Substitutions in a minibinder against the phosphatase NudJ

The target was the phosphatase NudJ from Gammaproteobacteria.

Target sequence: MSYRSGQFWQPDVTVATVVERDGLLLMVEERVAGNAVFNQPAGHLEPDESIVQAAIRETLEETGWQVEPQAFIGAYQWAAPESGRHYLRMAFAAAPVAHVPERGLDEGIIAAHWLSPDAIQALSERHRSPLVWRTVRDYLDGRRHPLSILQSL

Starting binder sequence: QPFPVAALSPKDVVKFFRIKEPVIDNPNATDEDILAEMRKQFPDDTPEERERLMAAARLYRAQQ

Co-folded model of the target and the binder:
């Protein structure tokens, strides 16, 4: 099977992390189409990395936090009505390890914030997508799968 | 070190982010500019509510 030149339809494969510290969750404020919106640290899987490696990389790039993934929360499919894009988000629970603020933030990232779940819910009209709250809710409900469910051969 | 928005109630977090782009993120904005925006958007806030939001704004700006 060849993946050259879009021979098969492909979704947008993304990763996201729920990073908790002292009852607060790490959130990203980003500019999308002129609007400041909130998301977990998140981004596209790239060709030469595992899904777990992508979760670590995106969290560092968007927030300056080094994290250790601890569990797989789940995979979520969402067809965005405005763009017609189909997202497959793979979400992880991760522990903060170190903050590297001198690194700088990725283009389009306004800031990172530690927010309570109630504050995140109160900001619901500014969530990037329905995946934002669904990911928080499932994390808080204790959805955890061992990382070994994900294999990189 | 304290996180600027962590001590705010969820309602005050919403207010913080409503004034963040117009004034809190503006390096030229003064405390008076921030108070004016707070009075404009939240005219019914008490002095205590304004004081809590202003304290969070100052702490956030100091960490930037």
């Amino acid at each position: 099977m060849s993946y050259r030149s879009g021979q098969f339809w492909q979704p947008d494969v993304t990763v996201a992390t729920v990073v908790e510290r002292d009852g607060l969750l790490l959130m990203v404020e980003e500019r999308v189409a002129g609007n400041a919106v909130f998301n977990q640290p998140a981004g596209h899987l790239e060709p030469d990395e595992s899904i777990v490696q992508a979760a670590i990389r995106e969290t560092l790039e968007e927030t300056g936090w080094q994290v250790e993934p601890q569990a797989f929360i789940g995979a979520y499919q969402w067809a965005a009505p405005e763009s017609g894009r189909h997202y497959l988000r793979m979400a992880f629970a991760a522990a903060p390890v170190a903050h590297v603020p001198e690194r700088g933030l990725d283009e389009g990232i306004i800031a990172a914030h530690w927010l309570s779940p109630d504050a995140i819910q109160a900001l619901s009209e500014r969530h990037r997508s329905p995946l934002v709250w669904r990911t928080v809710r499932d994390y808080l409900d204790g959805r955890r799968h061992p990382l070994s469910i994900l294999q990189s051969l | 070190q304290p996180f600027p928005v962590a001590a705010l109630s969820p309602k005050d977090v919403v207010k913080f982010f409503r004034i963040k782009e117009p004034v809190i993120d503006n390096p030229n904005a003064t405390d008076e500019d921030i108070l004016a925006e707070m009075r404009k958007q939240f005219p019914d806030d008490t002095p205590e509510e304004r004081e809590r939001l202003m304290a969070a704004a100052r702490l956030y700006r100091a960490q930037q």

All structures and binding outcomes described here were computed, and none was measured.

1. The substitution p.Tyr60Glu changed a residue in the binder's third helix that lay against target His113. Flag on this variant: a predicted loss of affinity, so the starting design remained the baseline. Glutamate made no lasting target contact, and binder Phe3 lost touch with target Leu24. The histidine probably needed a flat aromatic partner, which a flexible acid could not imitate.

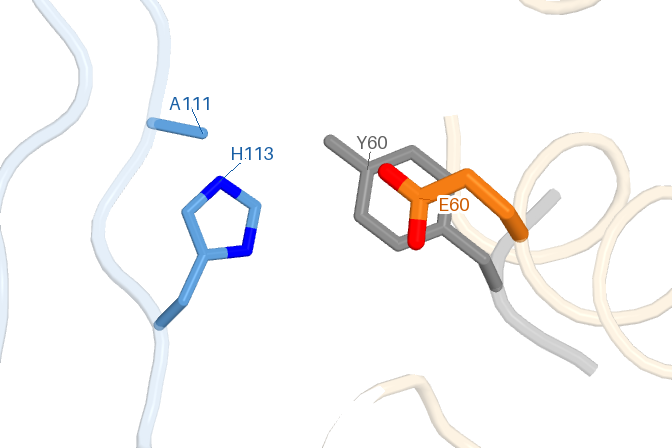
p.Tyr60Glu beside target Ala111 and His113, with the old side chain gray, the new one orange and target residues blue. In every panel, a dashed line is a polar contact in that particular model; the text follows the consensus of the predictions, so the two can differ.

2. In the binder's first helix, p.Phe17Trp enlarged a ring nestled among target Glu29, Phe38, His113 and Leu123, at a residue that also formed a backbone hydrogen bond with target Arg126. I'd call it a heavy loser for predicted binding, and it was dropped. No reliable bound arrangement emerged. The double ring may have been too large for the pocket.

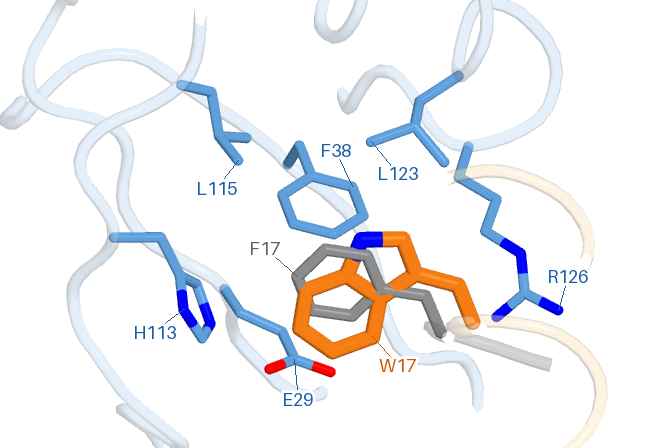
p.Phe17Trp with target Glu29, Phe38, His113, Leu115, Leu123 and Arg126.

3. The substitution p.Glu21Gln neutralized a binder loop residue that formed a salt bridge with target Arg31. This variant was about equal to the baseline in predicted binding and was not adopted. Glutamine only grazed target Arg31, Gly34 and Ala36, and binder Phe3 lost contact with target Leu24. The salt bridge apparently contributed little, as is common where water competes for the charges.

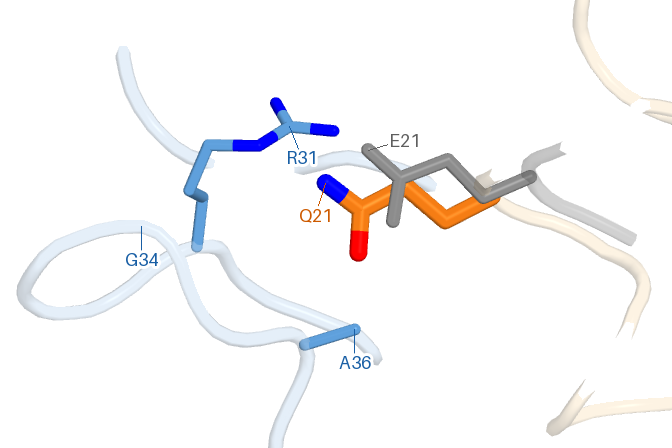
p.Glu21Gln near target Arg31, Gly34 and Ala36.

4. In the binder's N-terminal loop, p.Phe3Tyr added a hydroxyl to a ring resting on target Leu24 and Trp114. Flag on this variant: a predicted gain in affinity, which made it the new baseline. Tyrosine kept only the Trp114 contact, so the contacts in this model did not explain the gain.

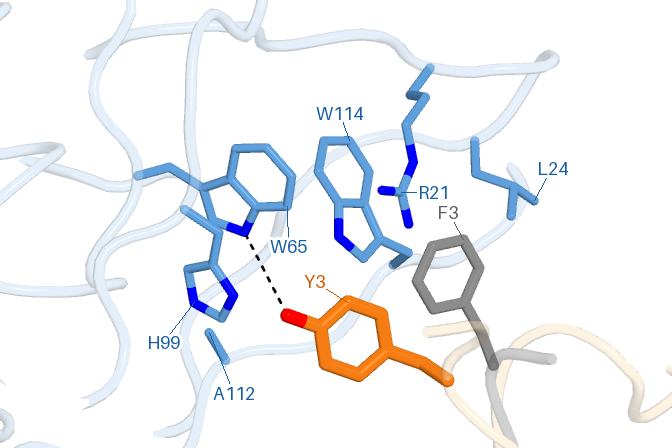
p.Phe3Tyr among target residues including Arg21, Leu24 and Trp114.

5. The substitution p.Tyr3Trp replaced that binder tyrosine, which leaned on target Trp114. I'd call it a loser for predicted binding, and tyrosine stayed. Tryptophan touched both target His113 and Trp114, but the added contact brought no benefit. Ring shape and the placement of its polar group probably mattered more than surface area.

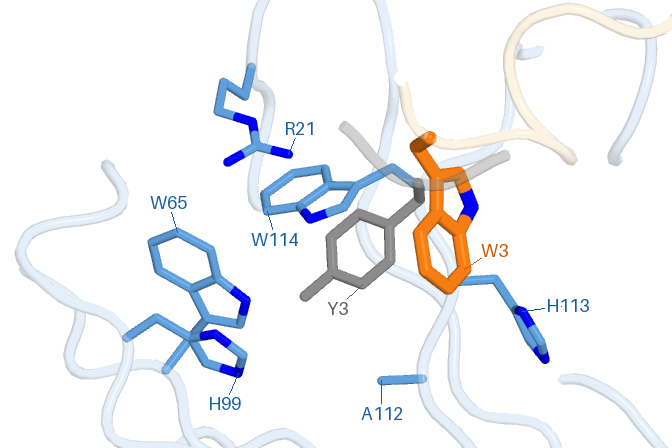
p.Tyr3Trp among target residues including Arg21, His113 and Trp114.

6. The substitution p.Asp25Glu lengthened a binder loop residue that just brushed target Ile110. This variant was a weaker predicted binder than the baseline and was set aside. Glutamate was equally marginal against Ile110, while packing was lost between binder Lys20 and target Glu29, and between binder Tyr60 and target His113. With charge unchanged, the short aspartate may have mattered for shaping the loop.

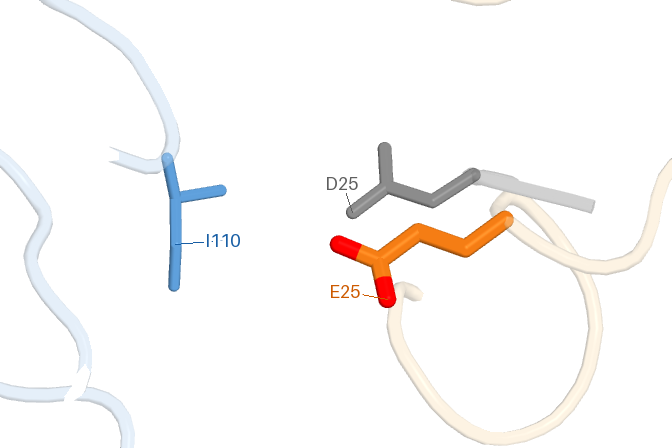
p.Asp25Glu beside target Ile110.

7. At the same position, p.Asp25Tyr put an aromatic ring in place of the aspartate that skimmed target Ile110. Flag on this variant: a large predicted loss of affinity, leaving the baseline unchanged. Tyrosine did settle against Ile110, but binder Phe17 lost its backbone hydrogen bond to target Arg126, and binder Lys20 its packing on target Glu29. Both larger residues thus seemed to disturb the binder's seating elsewhere.

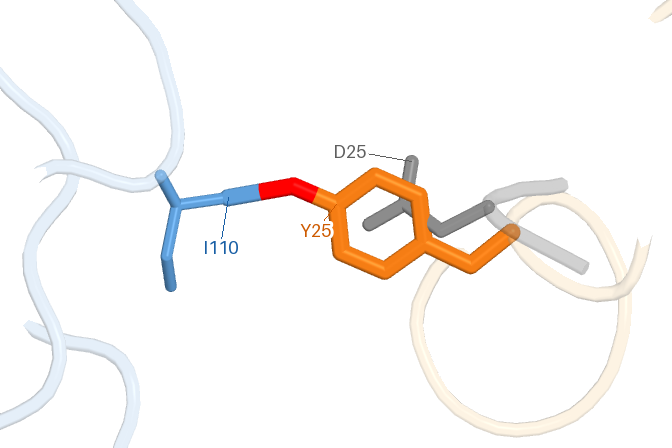
p.Asp25Tyr beside target Ile110.

8. In the binder's second helix, p.Gln41Asn shortened a side chain with no persistent target contact. I'd call it a winner for predicted binding, and it joined Tyr3 in the baseline. Asparagine made no persistent contact either, so any effect was presumably indirect and could not be traced to this residue's contacts.

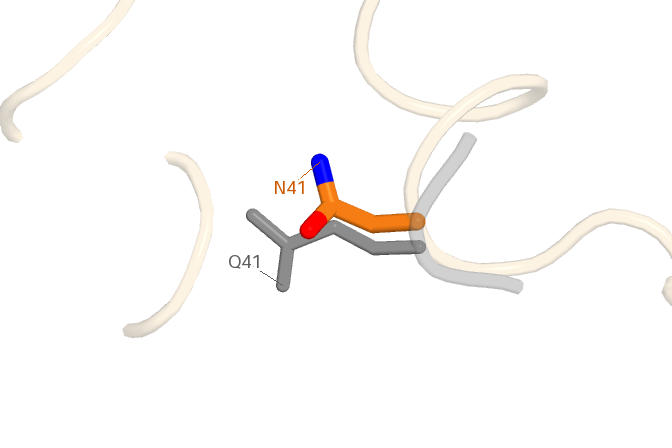
p.Gln41Asn, with no target residue near enough to be drawn.

9. The substitution p.Met54Leu exchanged a hydrophobic residue in the binder's third helix that did not engage the target. This variant was much the same as the baseline in predicted binding, and methionine was retained. Leucine also stayed clear of the target, and its similar size and character probably left the fold undisturbed.

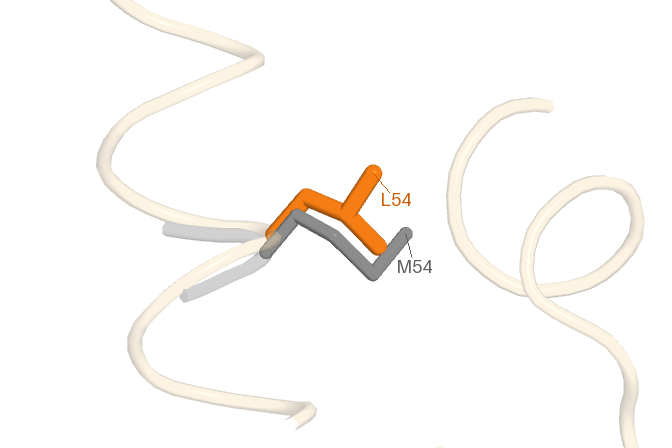
p.Met54Leu, with no target residue near enough to be drawn.

10. The substitution p.Tyr3Phe removed the hydroxyl from binder Tyr3. In the current baseline, this residue hydrogen-bonded to target Arg21 and Asp22 and packed against both, as well as Leu24 and Trp114. Flag on this variant: a large predicted loss of affinity, so tyrosine stayed. Phenylalanine made neither hydrogen bond and touched only Arg21 and Trp114. The hydroxyl probably tied the ring to the polar rim of this patch, which neither phenylalanine nor tryptophan could reproduce.

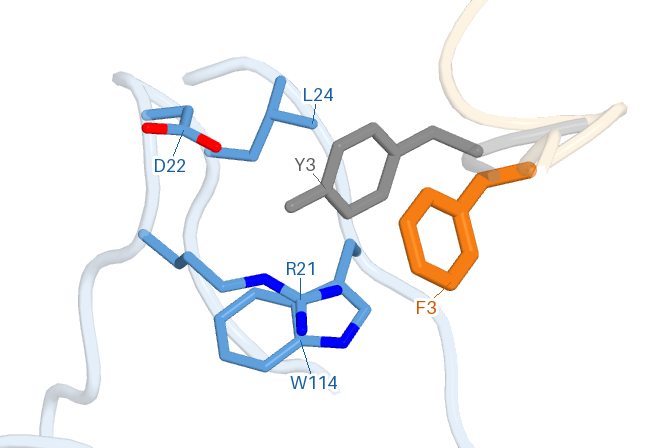
p.Tyr3Phe with target Arg21, Asp22, Leu24 and Trp114.

11. The substitution p.Phe17Lys placed a charge at the binder position surrounded by target Glu29, Phe38, His113, Leu115 and Leu123, and hydrogen-bonded through the backbone to Arg126. I'd call it a heavy loser for predicted binding, and it was discarded. The model found no dependable docking. Even with Glu29 nearby, lysine probably could not repay the cost of losing the ring and burying a charge in a largely nonpolar pocket.

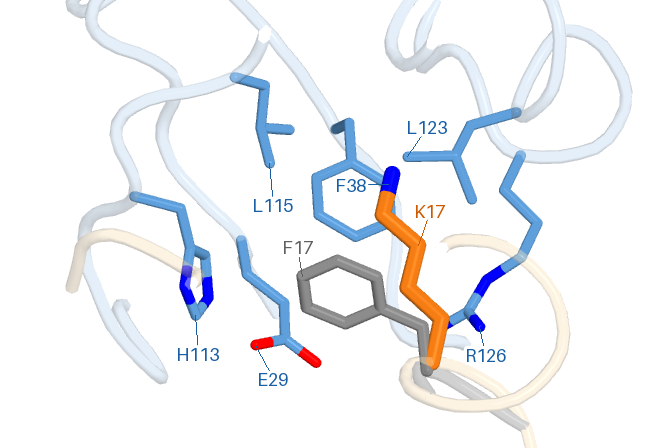
p.Phe17Lys laid onto the earlier design's pose, with target Glu29, Phe38, His113, Leu115, Leu123 and Arg126.

12. In the binder's first helix, p.Pro10Met replaced a proline that sat against target Asp118. This variant was a weaker predicted binder than the baseline and was not kept. Methionine reached further along the target helix, touching Asp118, Ala119 and Ala122. The wider contact may not have compensated for losing proline's rigidity, which suits the start of a helix.

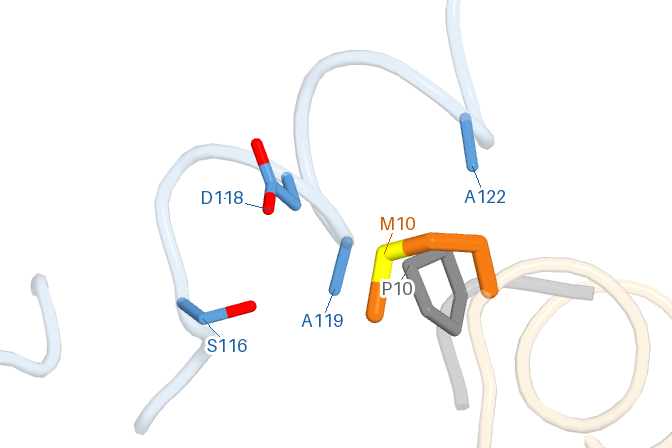
p.Pro10Met near target Ser116, Asp118, Ala119 and Ala122.

13. The substitution p.Glu21Tyr exchanged the binder's salt-bridge partner for target Arg31 for an aromatic residue. Flag on this variant: a large predicted loss of affinity, so glutamate remained. No convincing bound arrangement was obtained. Because neutral glutamine had been tolerated, the ring's bulk or its effect on the loop was a likelier cause than the missing charge.

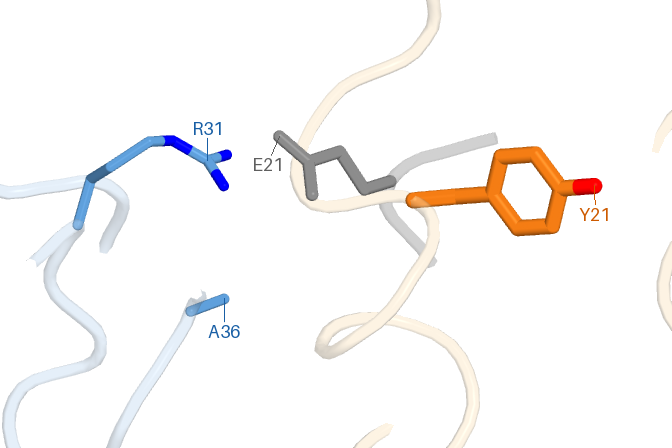
p.Glu21Tyr laid onto the earlier design's pose, with target Arg31 and Ala36.

14. In the binder's N-terminal loop, p.Val5Leu extended a side chain that only lightly touched target Trp114 and Leu115. I'd call it a winner for predicted binding, and it entered the baseline alongside Tyr3 and Asn41. Leucine rested against Leu115, while target Leu123 exchanged its contact with binder Val13 for one with Val14. The extra carbon probably closed a gap between two nonpolar surfaces.

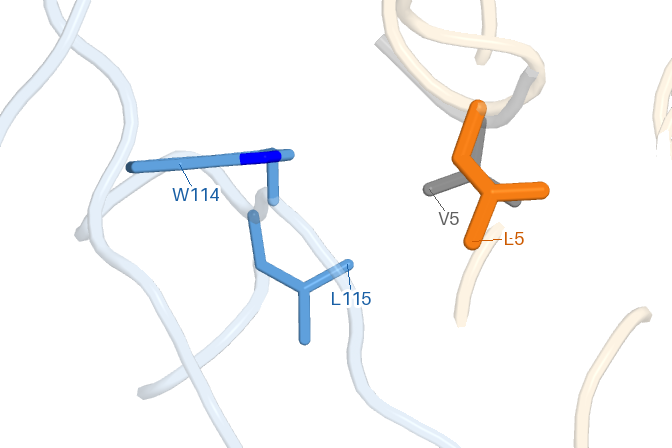
p.Val5Leu with target Trp114 and Leu115.

15. The substitution p.Phe17Trp was applied to this new baseline, in which binder Phe17 still contacted target Glu29, Phe38, His113, Leu115, Leu123 and Arg126. This variant was a much weaker predicted binder and was dropped. Tryptophan kept those contacts, added a hydrogen bond to Glu29 and packed against Arg126. However, binder Pro10, Val14 and Lys20 lost packing on target Ala119, Leu123 and Glu29 respectively, although binder Val13 regained Leu123. The larger ring seemed to fit only by shifting the helix.

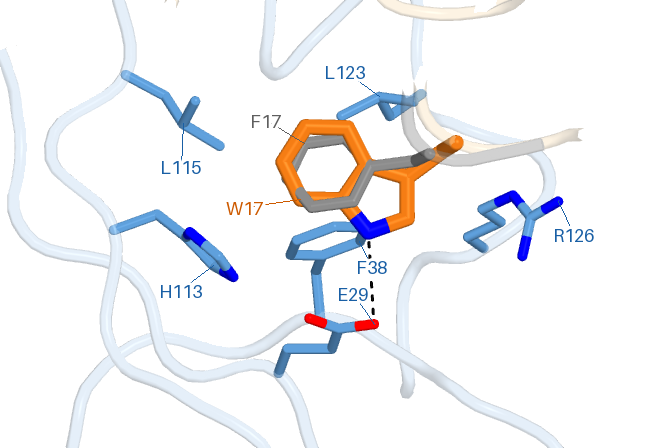
p.Phe17Trp in the Leu5-containing binder, with target Glu29, Phe38, His113, Leu115, Leu123 and Arg126.

16. The substitution p.Phe17Val put a small, branched side chain in place of the binder ring occupying that same target pocket. Flag on this variant: a large predicted loss of affinity, so phenylalanine stayed. Valine touched target Phe38, Leu123 and Arg126, and binder Val13 picked up Leu123. Contacts with target Glu29, His113 and Leu115 disappeared, as did the backbone hydrogen bond. Hydrophobicity apparently did not suffice without enough volume to fill the site.

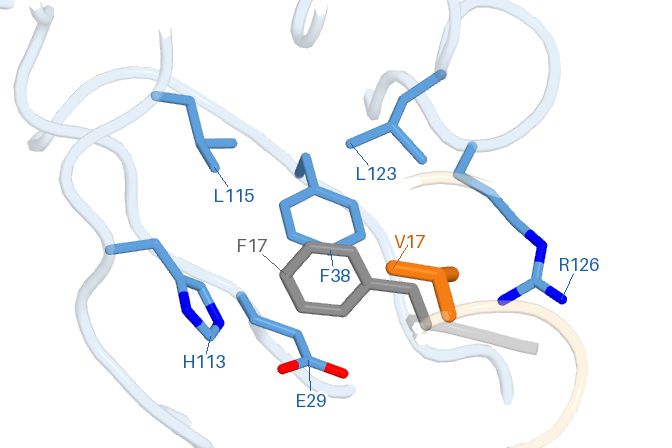
p.Phe17Val with target Glu29, Phe38, His113, Leu115, Leu123 and Arg126.

17. The substitution p.Tyr60Arg replaced the binder ring lying against target His113 with a long, basic side chain. I'd call it a heavy loser for predicted binding, and it was not adopted. Arginine left His113 and merely grazed target Ala111. Since residues of both charges had fared worse here, the missing ring was the likely common cause.

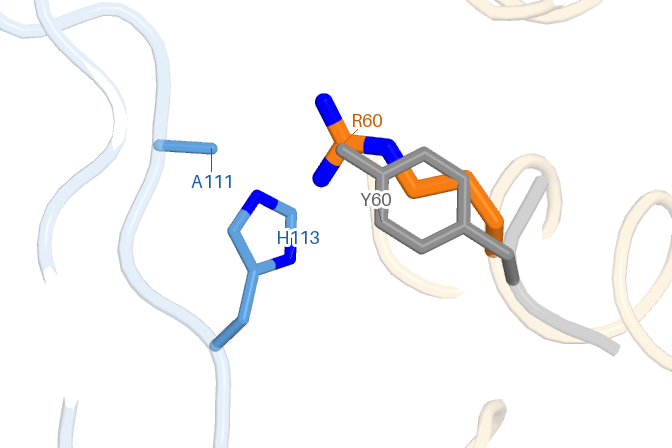
p.Tyr60Arg near target Ala111 and His113.

18. The substitution p.Phe17Tyr added a hydroxyl to the binder ring enclosed by target Glu29, Phe38, His113, Leu115 and Leu123, next to Arg126. This variant was a much weaker predicted binder than the baseline, which was retained. No trustworthy bound arrangement emerged. The pocket may have offered the hydroxyl neither room nor a well-placed partner, in contrast to the polar rim around binder Tyr3.

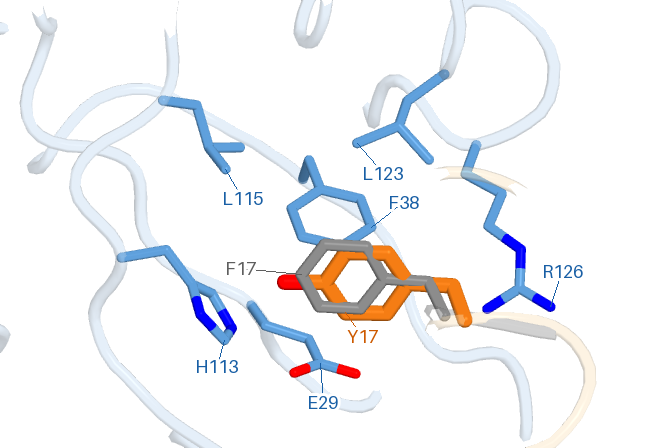
p.Phe17Tyr with target Glu29, Phe38, His113, Leu115, Leu123 and Arg126.

The best design was variant 14, carrying p.Phe3Tyr+p.Val5Leu+p.Gln41Asn. Its predicted binding was far better than that of the starting design, and its interface was modelled with confidence.

Final binder sequence: QPYPLAALSPKDVVKFFRIKEPVIDNPNATDEDILAEMRKNFPDDTPEERERLMAAARLYRAQQ

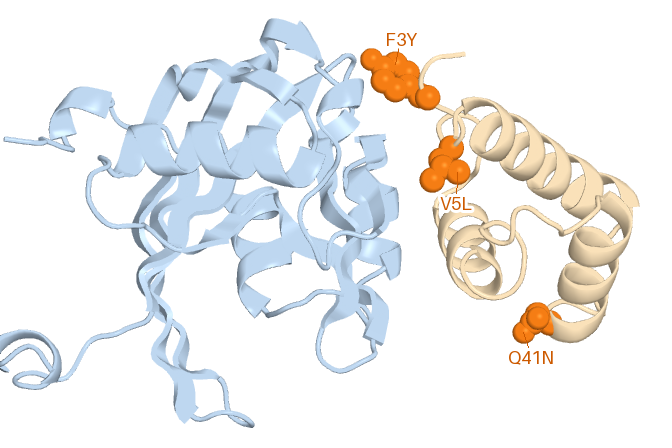
The final complex, with the target pale blue, the binder pale orange and the side chains that differ from the start as orange spheres.

Against NudJ, the predictions favored above all a phenylalanine at binder position 17, filling the pocket of target Glu29, Phe38, His113, Leu115 and Leu123, with a backbone hydrogen bond to Arg126. Larger, smaller, charged and hydroxylated replacements all fared far worse. They also favored tyrosine at binder position 3, packed on target Leu24 and Trp114 and hydrogen-bonded to Asp22, leucine at 5 against target Leu115, and the ring of tyrosine at 60 against target His113.

Binder Pro10, Val13 and Val14 covered the target helix from Asp118 to Leu123, and binder Lys20 paired with target Glu29, although of these only the proline was varied. Binder position 21 accepted glutamate or glutamine near target Arg31. The short aspartate was preferred at binder position 25, and asparagine at 41 for reasons that remained unclear. The predictions argued against charge at binder positions 17 and 60, and against added bulk at 10, 17, 21 and 25, even where the larger side chain made more contact with the target.